# Side-chain replacements in a minibinder against a Duganella DUF47 family protein

The target was a DUF47 family protein from Duganella.

Target sequence: MLHANDIGHRFYFVERAVRLAAQAASAEPNLPRELRDCVEKLDAHADQAREVLQSADEARIRKLVRDMELLAGRAKRICEYIDSLSGQMKGAVSQMHSQIQELKRDLRI

Starting binder sequence: SDEDDDLVDVDEIELRYYAFLFDVQNFNKFLKSDPARAKQLLGLIKNDFKGLRKAFRAIINGNKSAAEKRQARRIFRRVKRLYRRALRLAAQ

Co-folded model of the target and the binder:
């Protein structure tokens, strides 16, 4: 079971990965609408993460992580099916998905 | 897990629906041009349908509002139509 400080460190890596994916998306010349939607929603969820953690509400924390994992999974599938996306974009999405999976595992979700 | 069924809401169903729609659209796109990729997509579509059905049932059997249950039913009808279409196309 993670302490609040440990959970904060886990969320930091997720927030960083989301930010890097957003930066990669901004650099992508013809970003598909579906991928843009995923990244924008992930960015919004990452912005809420500090408040959710501070609430100490386990249901809110689990809901946030569940929603982020679904969004990241969708983003990863889009990258797998659209060959023209840059390696930077695909790599950023893959790393983001990996970090969210790690957080999910650490929270026993 | 059954403990997580209370976390399921219409926003999740809608997210899952758009992911499902994307997979079906790409399945149709690749059916003739890239049969191996179409086969992979069909597997994902079947798994996605099972997840959507589970999420739908969690909403209908739970304590959600009548309005939320109506919206879930509308979304799941679209899901079922897309799924049946994908299965028919795969059988050809």
């Amino acid at each position: 079971m993670l302490h609040a400080n440990d959970i904060g460190h886990r969320f930091y890596f997720v927030e960083r990965a989301v930010r890097l994916a957003a930066q990669a998306a901004s650099a992508e010349p013809n970003l598909p609408r579906e991928l843009r939607d995923c990244v924008e929603k992930l960015d919004a969820h990452a912005d809420q993460a500090r408040e959710v953690l501070q609430s100490a509400d386990e249901a809110r924390i689990r809901k946030l992580v569940r929603d982020m994992e679904l969004l990241a999974g969708r983003a990863k599938r889009i990258c797998e099916y659209i060959d023209s996306l840059s390696g930077q974009m695909k790599g950023a999405v893959s790393q983001m998905h990996s970090q969210i999976q790690e957080l999910k595992r650490d929270l026993r979700i | 897990s059954d403990e997580d069924d209370d976390l399921v809401d219409v926003d999740e169903i809608e997210l899952r629906y758009y992911a499902f729609l994307f997979d079906v659209q790409n399945f149709n796109k690749f059916l003739k041009s890239d049969p191996a990729r179409a086969k992979q997509l069909l597997g994902l579509i079947k798994n996605d349908f099972k997840g959507l059905r589970k999420a739908f049932r969690a909403i209908i059997n739970g304590n959600k509002s009548a309005a939320e249950k109506r919206q879930a039913r509308r979304i799941f009808r679209r899901v079922k139509r897309l799924y049946r279409r994908a299965l028919r196309l795969a059988a050809q």

Every gain, loss and neutral effect described here, like every structure, was computed rather than measured.

## Step 1: D4->W

With D4->W in helix 1, the binder ranked worse than the starting design. The aspartate had formed a salt bridge with target R62, which a bulky, uncharged tryptophan cannot reproduce. That loss was a plausible cause, but the variant could not be placed reliably on the target, so its contacts remained unknown.

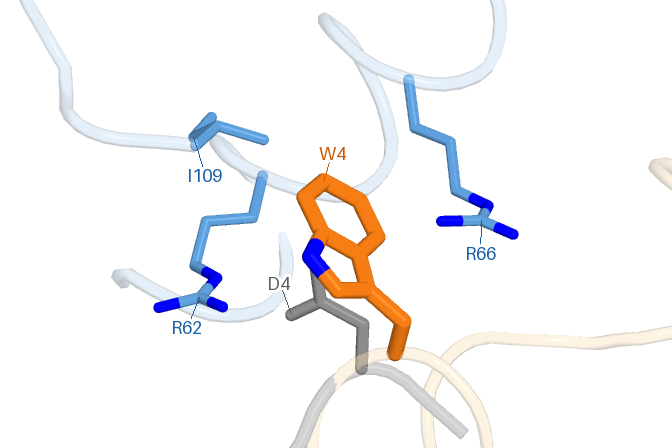
Binder replacement D4->W, with the old side chain in gray, the new one in orange, and target R62, R66 and I109 in blue. Here and below, any dashes link polar atoms that lie close in one sampled model; the discussion ignores those that don't recur across predictions.

## Step 2: D9->E

D9->E, in the loop after the binder's first helix, was predicted to be harmful relative to the start. D9 had paired with target K63, whereas the glutamate variant gave no trustworthy binding geometry. Since both side chains are negative, the loop may have needed the shorter reach of aspartate.

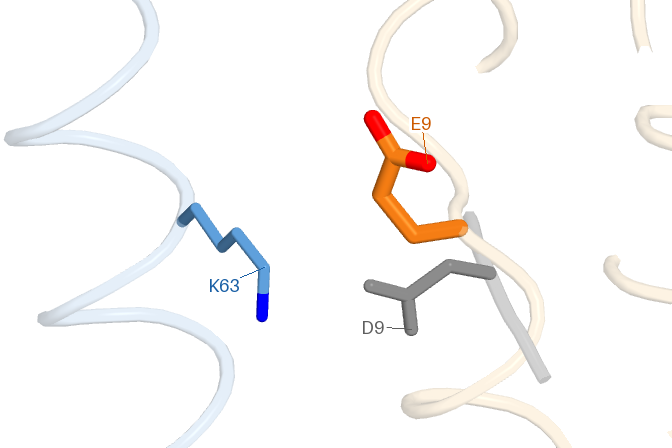
The binder's D9->E replacement beside target K63.

## Step 3: L7->D

The replacement L7->D in helix 1 ranked worse than the start. Leucine had rested against target A59 and R62, and with aspartate the binder's position became uncertain. An alanine methyl group and the hydrocarbon stem of an arginine offer a nonpolar surface, which probably suited leucine better than a carboxylate.

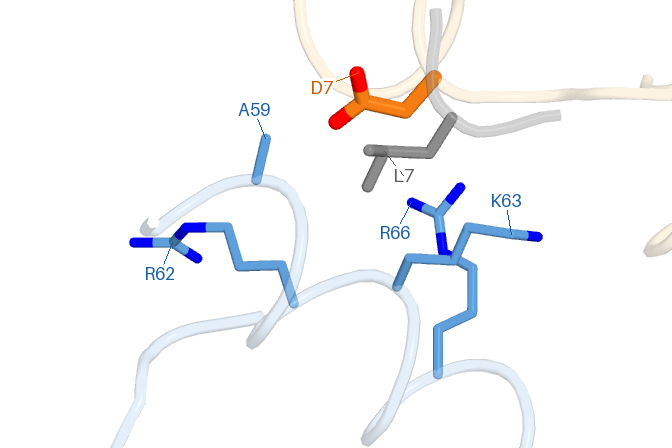
Binder L7->D, shown with target A59, R62, K63 and R66.

## Step 4: D23->Y

A binder carrying D23->Y in helix 2 was predicted to bind worse, so the start remained the best design so far. D23 had made a salt bridge with target R77. No dependable model of the tyrosine complex emerged, leaving it unclear whether lost charge or added bulk mattered more.

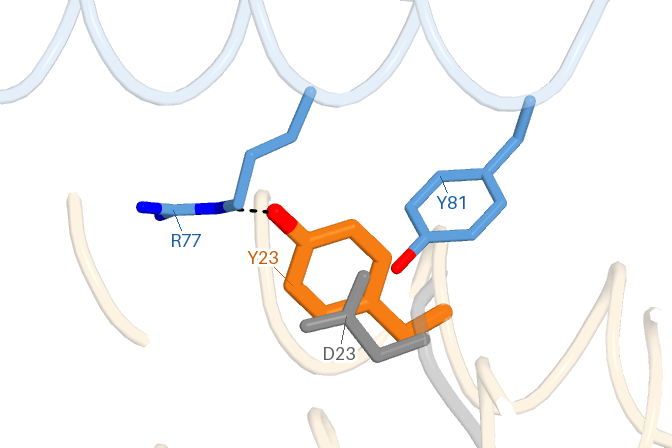
Target R77 and Y81 around the binder's D23->Y replacement.

## Step 5: L44->H

L44->H in helix 3 ranked far better than the start and became the best design so far. Leucine had lain against target R77 and Y81. Histidine kept both contacts and added a hydrogen bond to Y81. Elsewhere, binder Q40 also gained a hydrogen bond to Y81, and binder F22 came into contact with target R77 and I82.

Histidine combines a flat ring with polar nitrogens, a good match for a tyrosine that offers both a ring and a hydroxyl. The large gain may have reflected this match together with the closer fit of the surrounding residues.

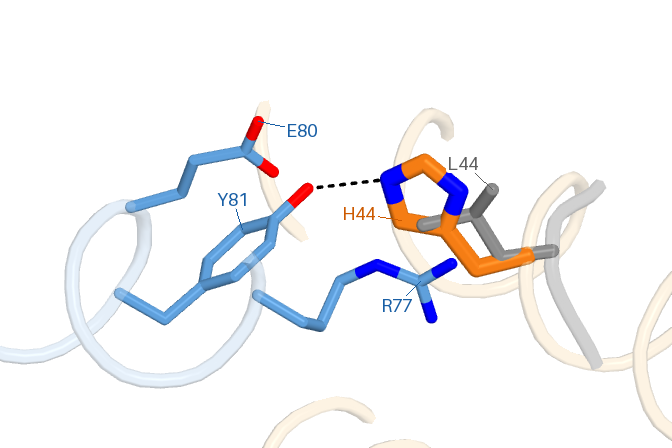
Binder L44->H with target R77, E80 and Y81.

## Step 6: L7->E

Made on the H44 design, L7->E ranked far worse and was dropped. In that design, leucine touched target A59, R62 and K63, while glutamate retained only A59. Despite the two basic residues nearby, no salt bridge formed. Both acids had now fared poorly here, suggesting that the site called for nonpolar packing even in positively charged surroundings.

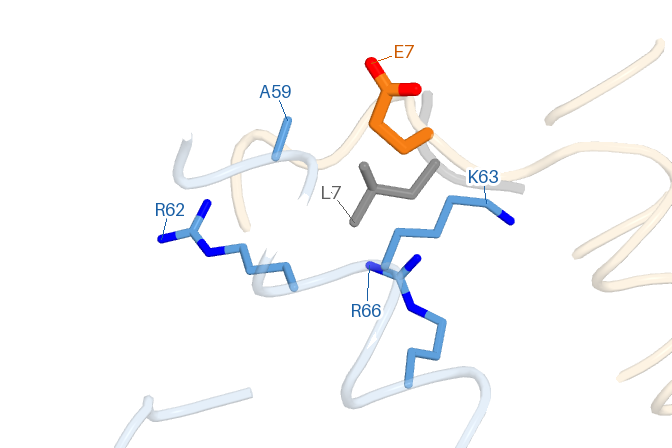
The binder's L7->E replacement near target A59, R62, K63 and R66.

## Step 7: N26->M

N26->M in helix 2 was predicted to be helpful when added to the H44 design. Asparagine had only grazed target Y81, but methionine settled against both Y81 and I82. Its longer, flexible, nonpolar side chain probably covered a hydrophobic patch that the short amide could hardly reach. The replacement was kept, and the best design so far now carried M26 and H44.

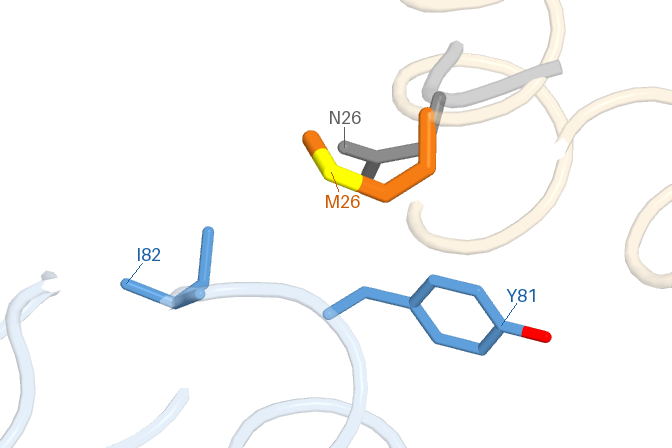
Binder N26->M beside target Y81 and I82.

## Step 8: Q25->D

Q25->D in helix 2 ranked about level with the M26/H44 design and was not kept. Glutamine had made marginal contact with target E34. Aspartate put a negative charge near that acid, while binder F30 picked up a contact with target Y81. Any repulsion was apparently mild or offset elsewhere.

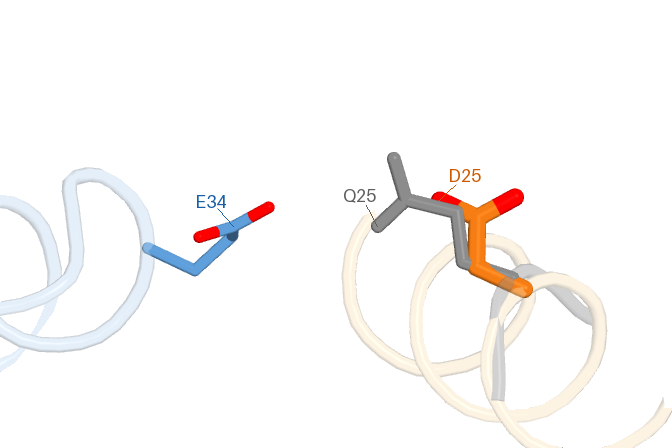
The binder's Q25->D replacement with target E34.

## Step 9: Q25->K

The replacement Q25->K was predicted to be harmless but brought no advantage, so Q25 stayed. Lysine turned the faint contact with target E34 into a salt bridge. Exposed ion pairs often contribute little, because water already solvates both charges well, and that may have been the case here.

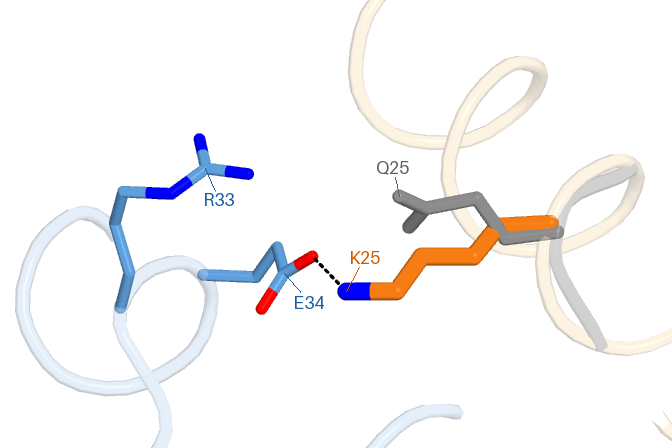
Binder Q25->K alongside target R33 and E34.

## Step 10: R37->E

With R37->E in helix 3, the binder was predicted to bind worse than the best design so far. Arginine had leaned on target Y81 and formed a salt bridge with target D83. Glutamate still touched Y81 and hydrogen-bonded to it, but the bridge was gone. Binder M26 also lost its contact with target I82, and binder Q40 its hydrogen bond to Y81. The pairing with D83 may therefore have helped seat this whole region.

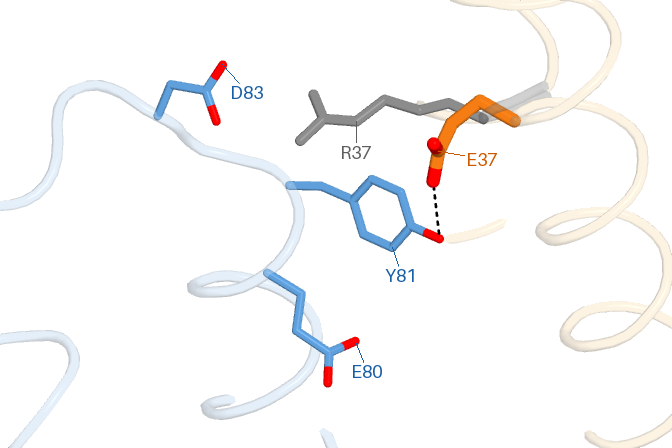
Target E80, Y81 and D83 around binder R37->E.

## Step 11: Y18->W

Y18->W in helix 2 left the ranking essentially unchanged and was not adopted. Tyrosine had sat against target R74, whereas tryptophan only brushed it. A large aromatic ring can stack well with arginine, but the extra surface seemed to go unused in this geometry.

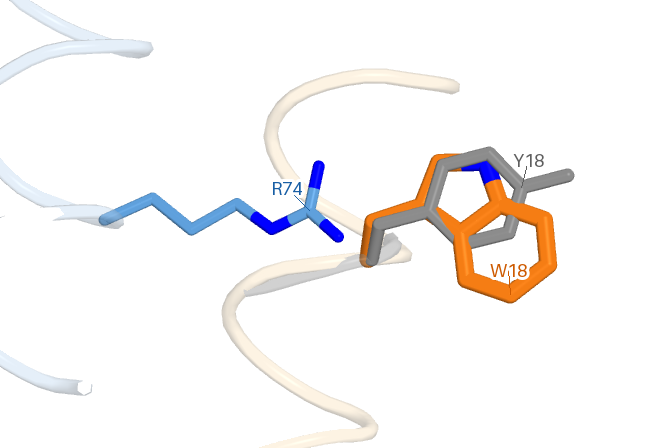
The binder's Y18->W replacement next to target R74.

## Step 12: R16->T

R16->T in helix 2 ranked worse than the best design so far. Arginine had covered target L70 while lying near the like charge of target R66. Threonine removed that apparent conflict but scarcely reached L70.

Other changes looked favorable: binder D11 gained a salt bridge with target K63, binder F30 met target Y81, and binder E12 no longer sat close to target D67. The drop despite all this suggested that the packing of arginine's long stem on L70 was worth more than tidier charges.

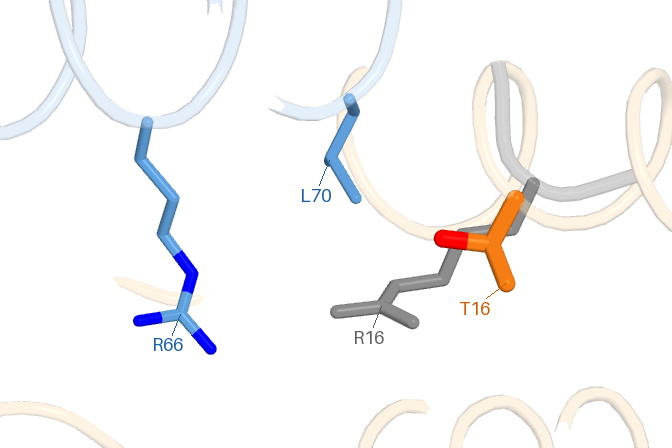
Binder R16->T with target R66 and L70.

## Step 13: I13->L

The predicted effect of I13->L in helix 2 was neutral, and I13 was retained. Neither side chain made a consistent contact with the target. Exchanging similar hydrophobic residues outside the contact surface presumably changed little that the target could sense.

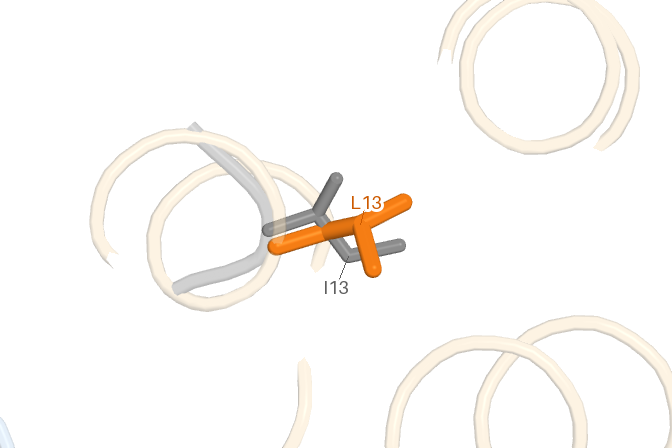
Binder I13->L, with no target residue near enough to be drawn.

## Step 14: Q25->F

A binder with Q25->F ranked about the same as the best design so far and was set aside. The light touch on target E34 disappeared, and phenylalanine found no lasting partner of its own. Binder F30 again gained a contact with target Y81, again without an overall benefit.

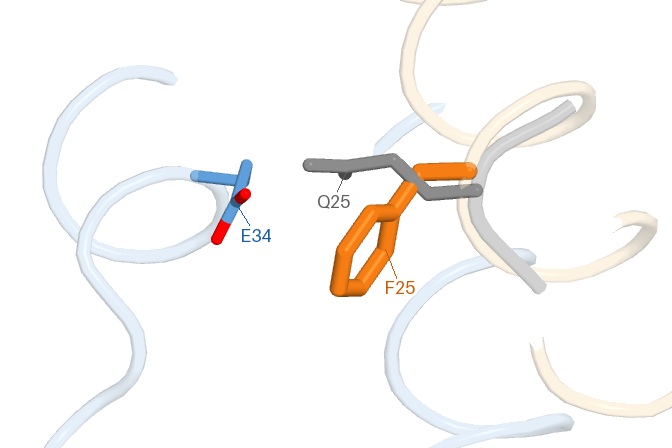
The binder's Q25->F replacement, shown with target E34.

## Step 15: Y18->A

Y18->A was predicted to be harmless, though it was not carried forward. Alanine still contacted target R74, as tyrosine had. Since neither enlarging nor removing the ring moved the ranking appreciably, the aromatic group at this position probably contributed little.

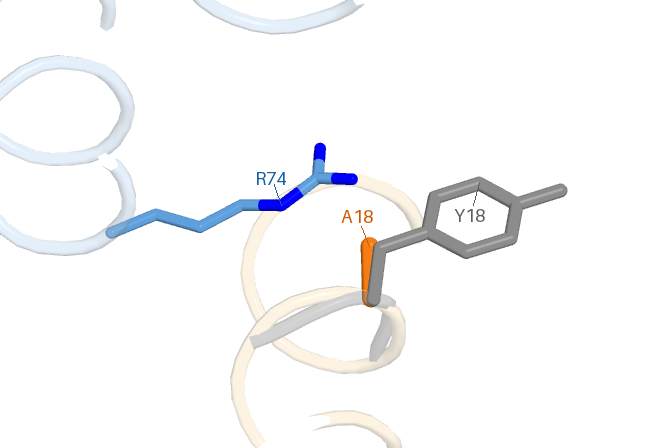
Binder Y18->A beside target R74.

## Step 16: D23->Q

Compared with the best design so far, D23->Q was predicted to be harmful. Aspartate had nestled against target R77 and formed a salt bridge with it. The variant was modelled in a different binding arrangement, with glutamine hydrogen-bonding to the backbone of target L2 and touching target A4. Tyrosine and glutamine both removed the charge and both ranked worse, suggesting that the pairing with R77 helped hold the binder at its site.

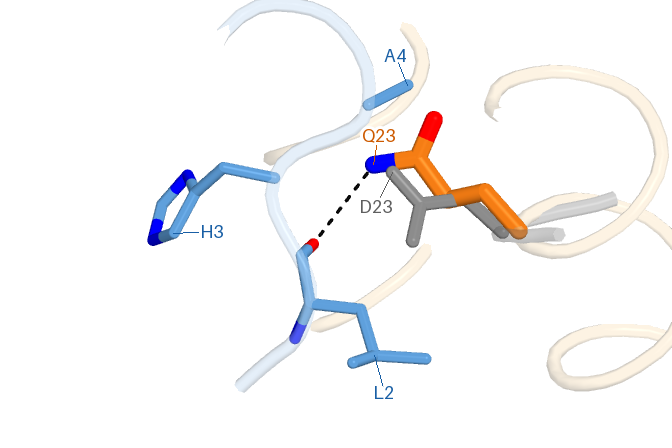
Binder D23->Q with target L2, H3 and A4, the old binder being overlaid on the new arrangement.

## Step 17: Q25->N

Q25->N made no appreciable difference to the ranking, so glutamine remained. The shorter amide gave up the slight contact with target E34 and formed no stable substitute. Acidic, basic, aromatic and neutral polar side chains had all behaved alike here, as would be expected at the fringe of an interface.

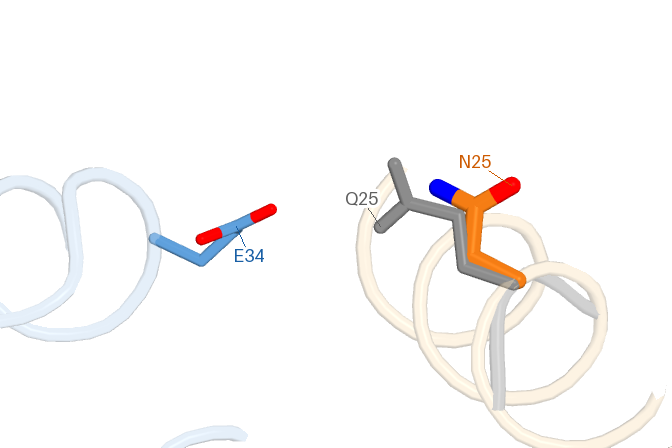
Target E34 and the binder's Q25->N replacement.

## Step 18: L41->D

With L41->D in helix 3, the binder was predicted to bind far worse, and the replacement was discarded. Leucine had pressed against target Y81. Aspartate kept a contact and even added a hydrogen bond to Y81, but binder F22 lost target R77 and I82, and binder M26 also lost I82. Burying a carboxylate is costly, and placing one here probably disrupted the nonpolar cluster by more than a hydrogen bond could repay.

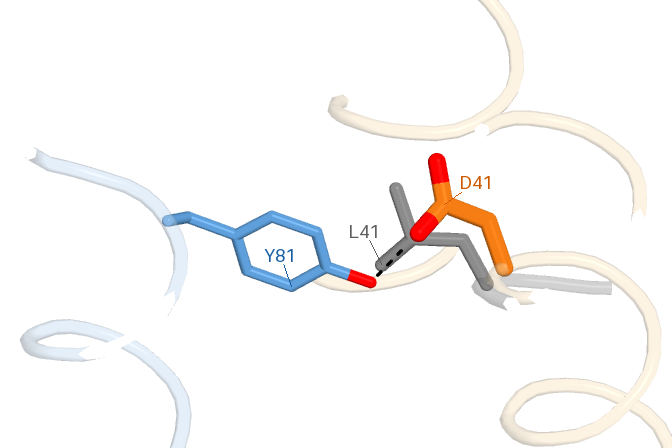
Binder L41->D next to target Y81.

## The resulting design

The best design overall carried L44->H and N26->M. It ranked far better than the start, and its interface was predicted with confidence.

Final binder sequence: SDEDDDLVDVDEIELRYYAFLFDVQMFNKFLKSDPARAKQLLGHIKNDFKGLRKAFRAIINGNKSAAEKRQARRIFRRVKRLYRRALRLAAQ

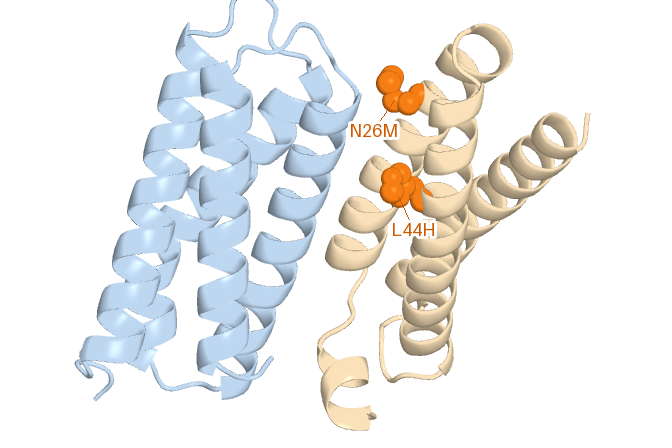
The whole final complex, with the target in pale blue, the binder in pale orange, and side chains that differ from the start as orange spheres.

## What this target wants from a binder

The predictions favored a largely nonpolar cluster around target Y81 and I82, built from binder F22, M26 and L41 and supplemented by hydrogen bonds from H44 and Q40 to Y81. Position 44 did better with a ring that could both pack and hydrogen-bond, and position 26 with a longer hydrophobic side chain. F22 and Q40 were never varied, so their roles rested on modelled contacts alone.

Along the target's basic helical face, the predictions favored aspartates at binder positions 4, 9 and 23, paired with R62, K63 and R77 respectively. Binder E12, also untested, bridged to target R66. Beyond that helix, target D83 was matched by binder R37. Hydrocarbon contact appeared to matter between the charges too, with binder L7 against target A59 and R62, and the long side chain of binder R16 against target L70.

The replacements to avoid, according to the predictions, were acids at binder positions 7 and 41 above all, along with charge reversal at 37, loss of the acid at 4 or 23, a longer acid at 9, and a short side chain such as threonine at 16. Positions 13, 18 and 25 tolerated everything tried but offered no gain. An extra salt bridge or hydrogen bond was not enough by itself to improve a design, and both favored replacements preserved or extended the packing around target Y81.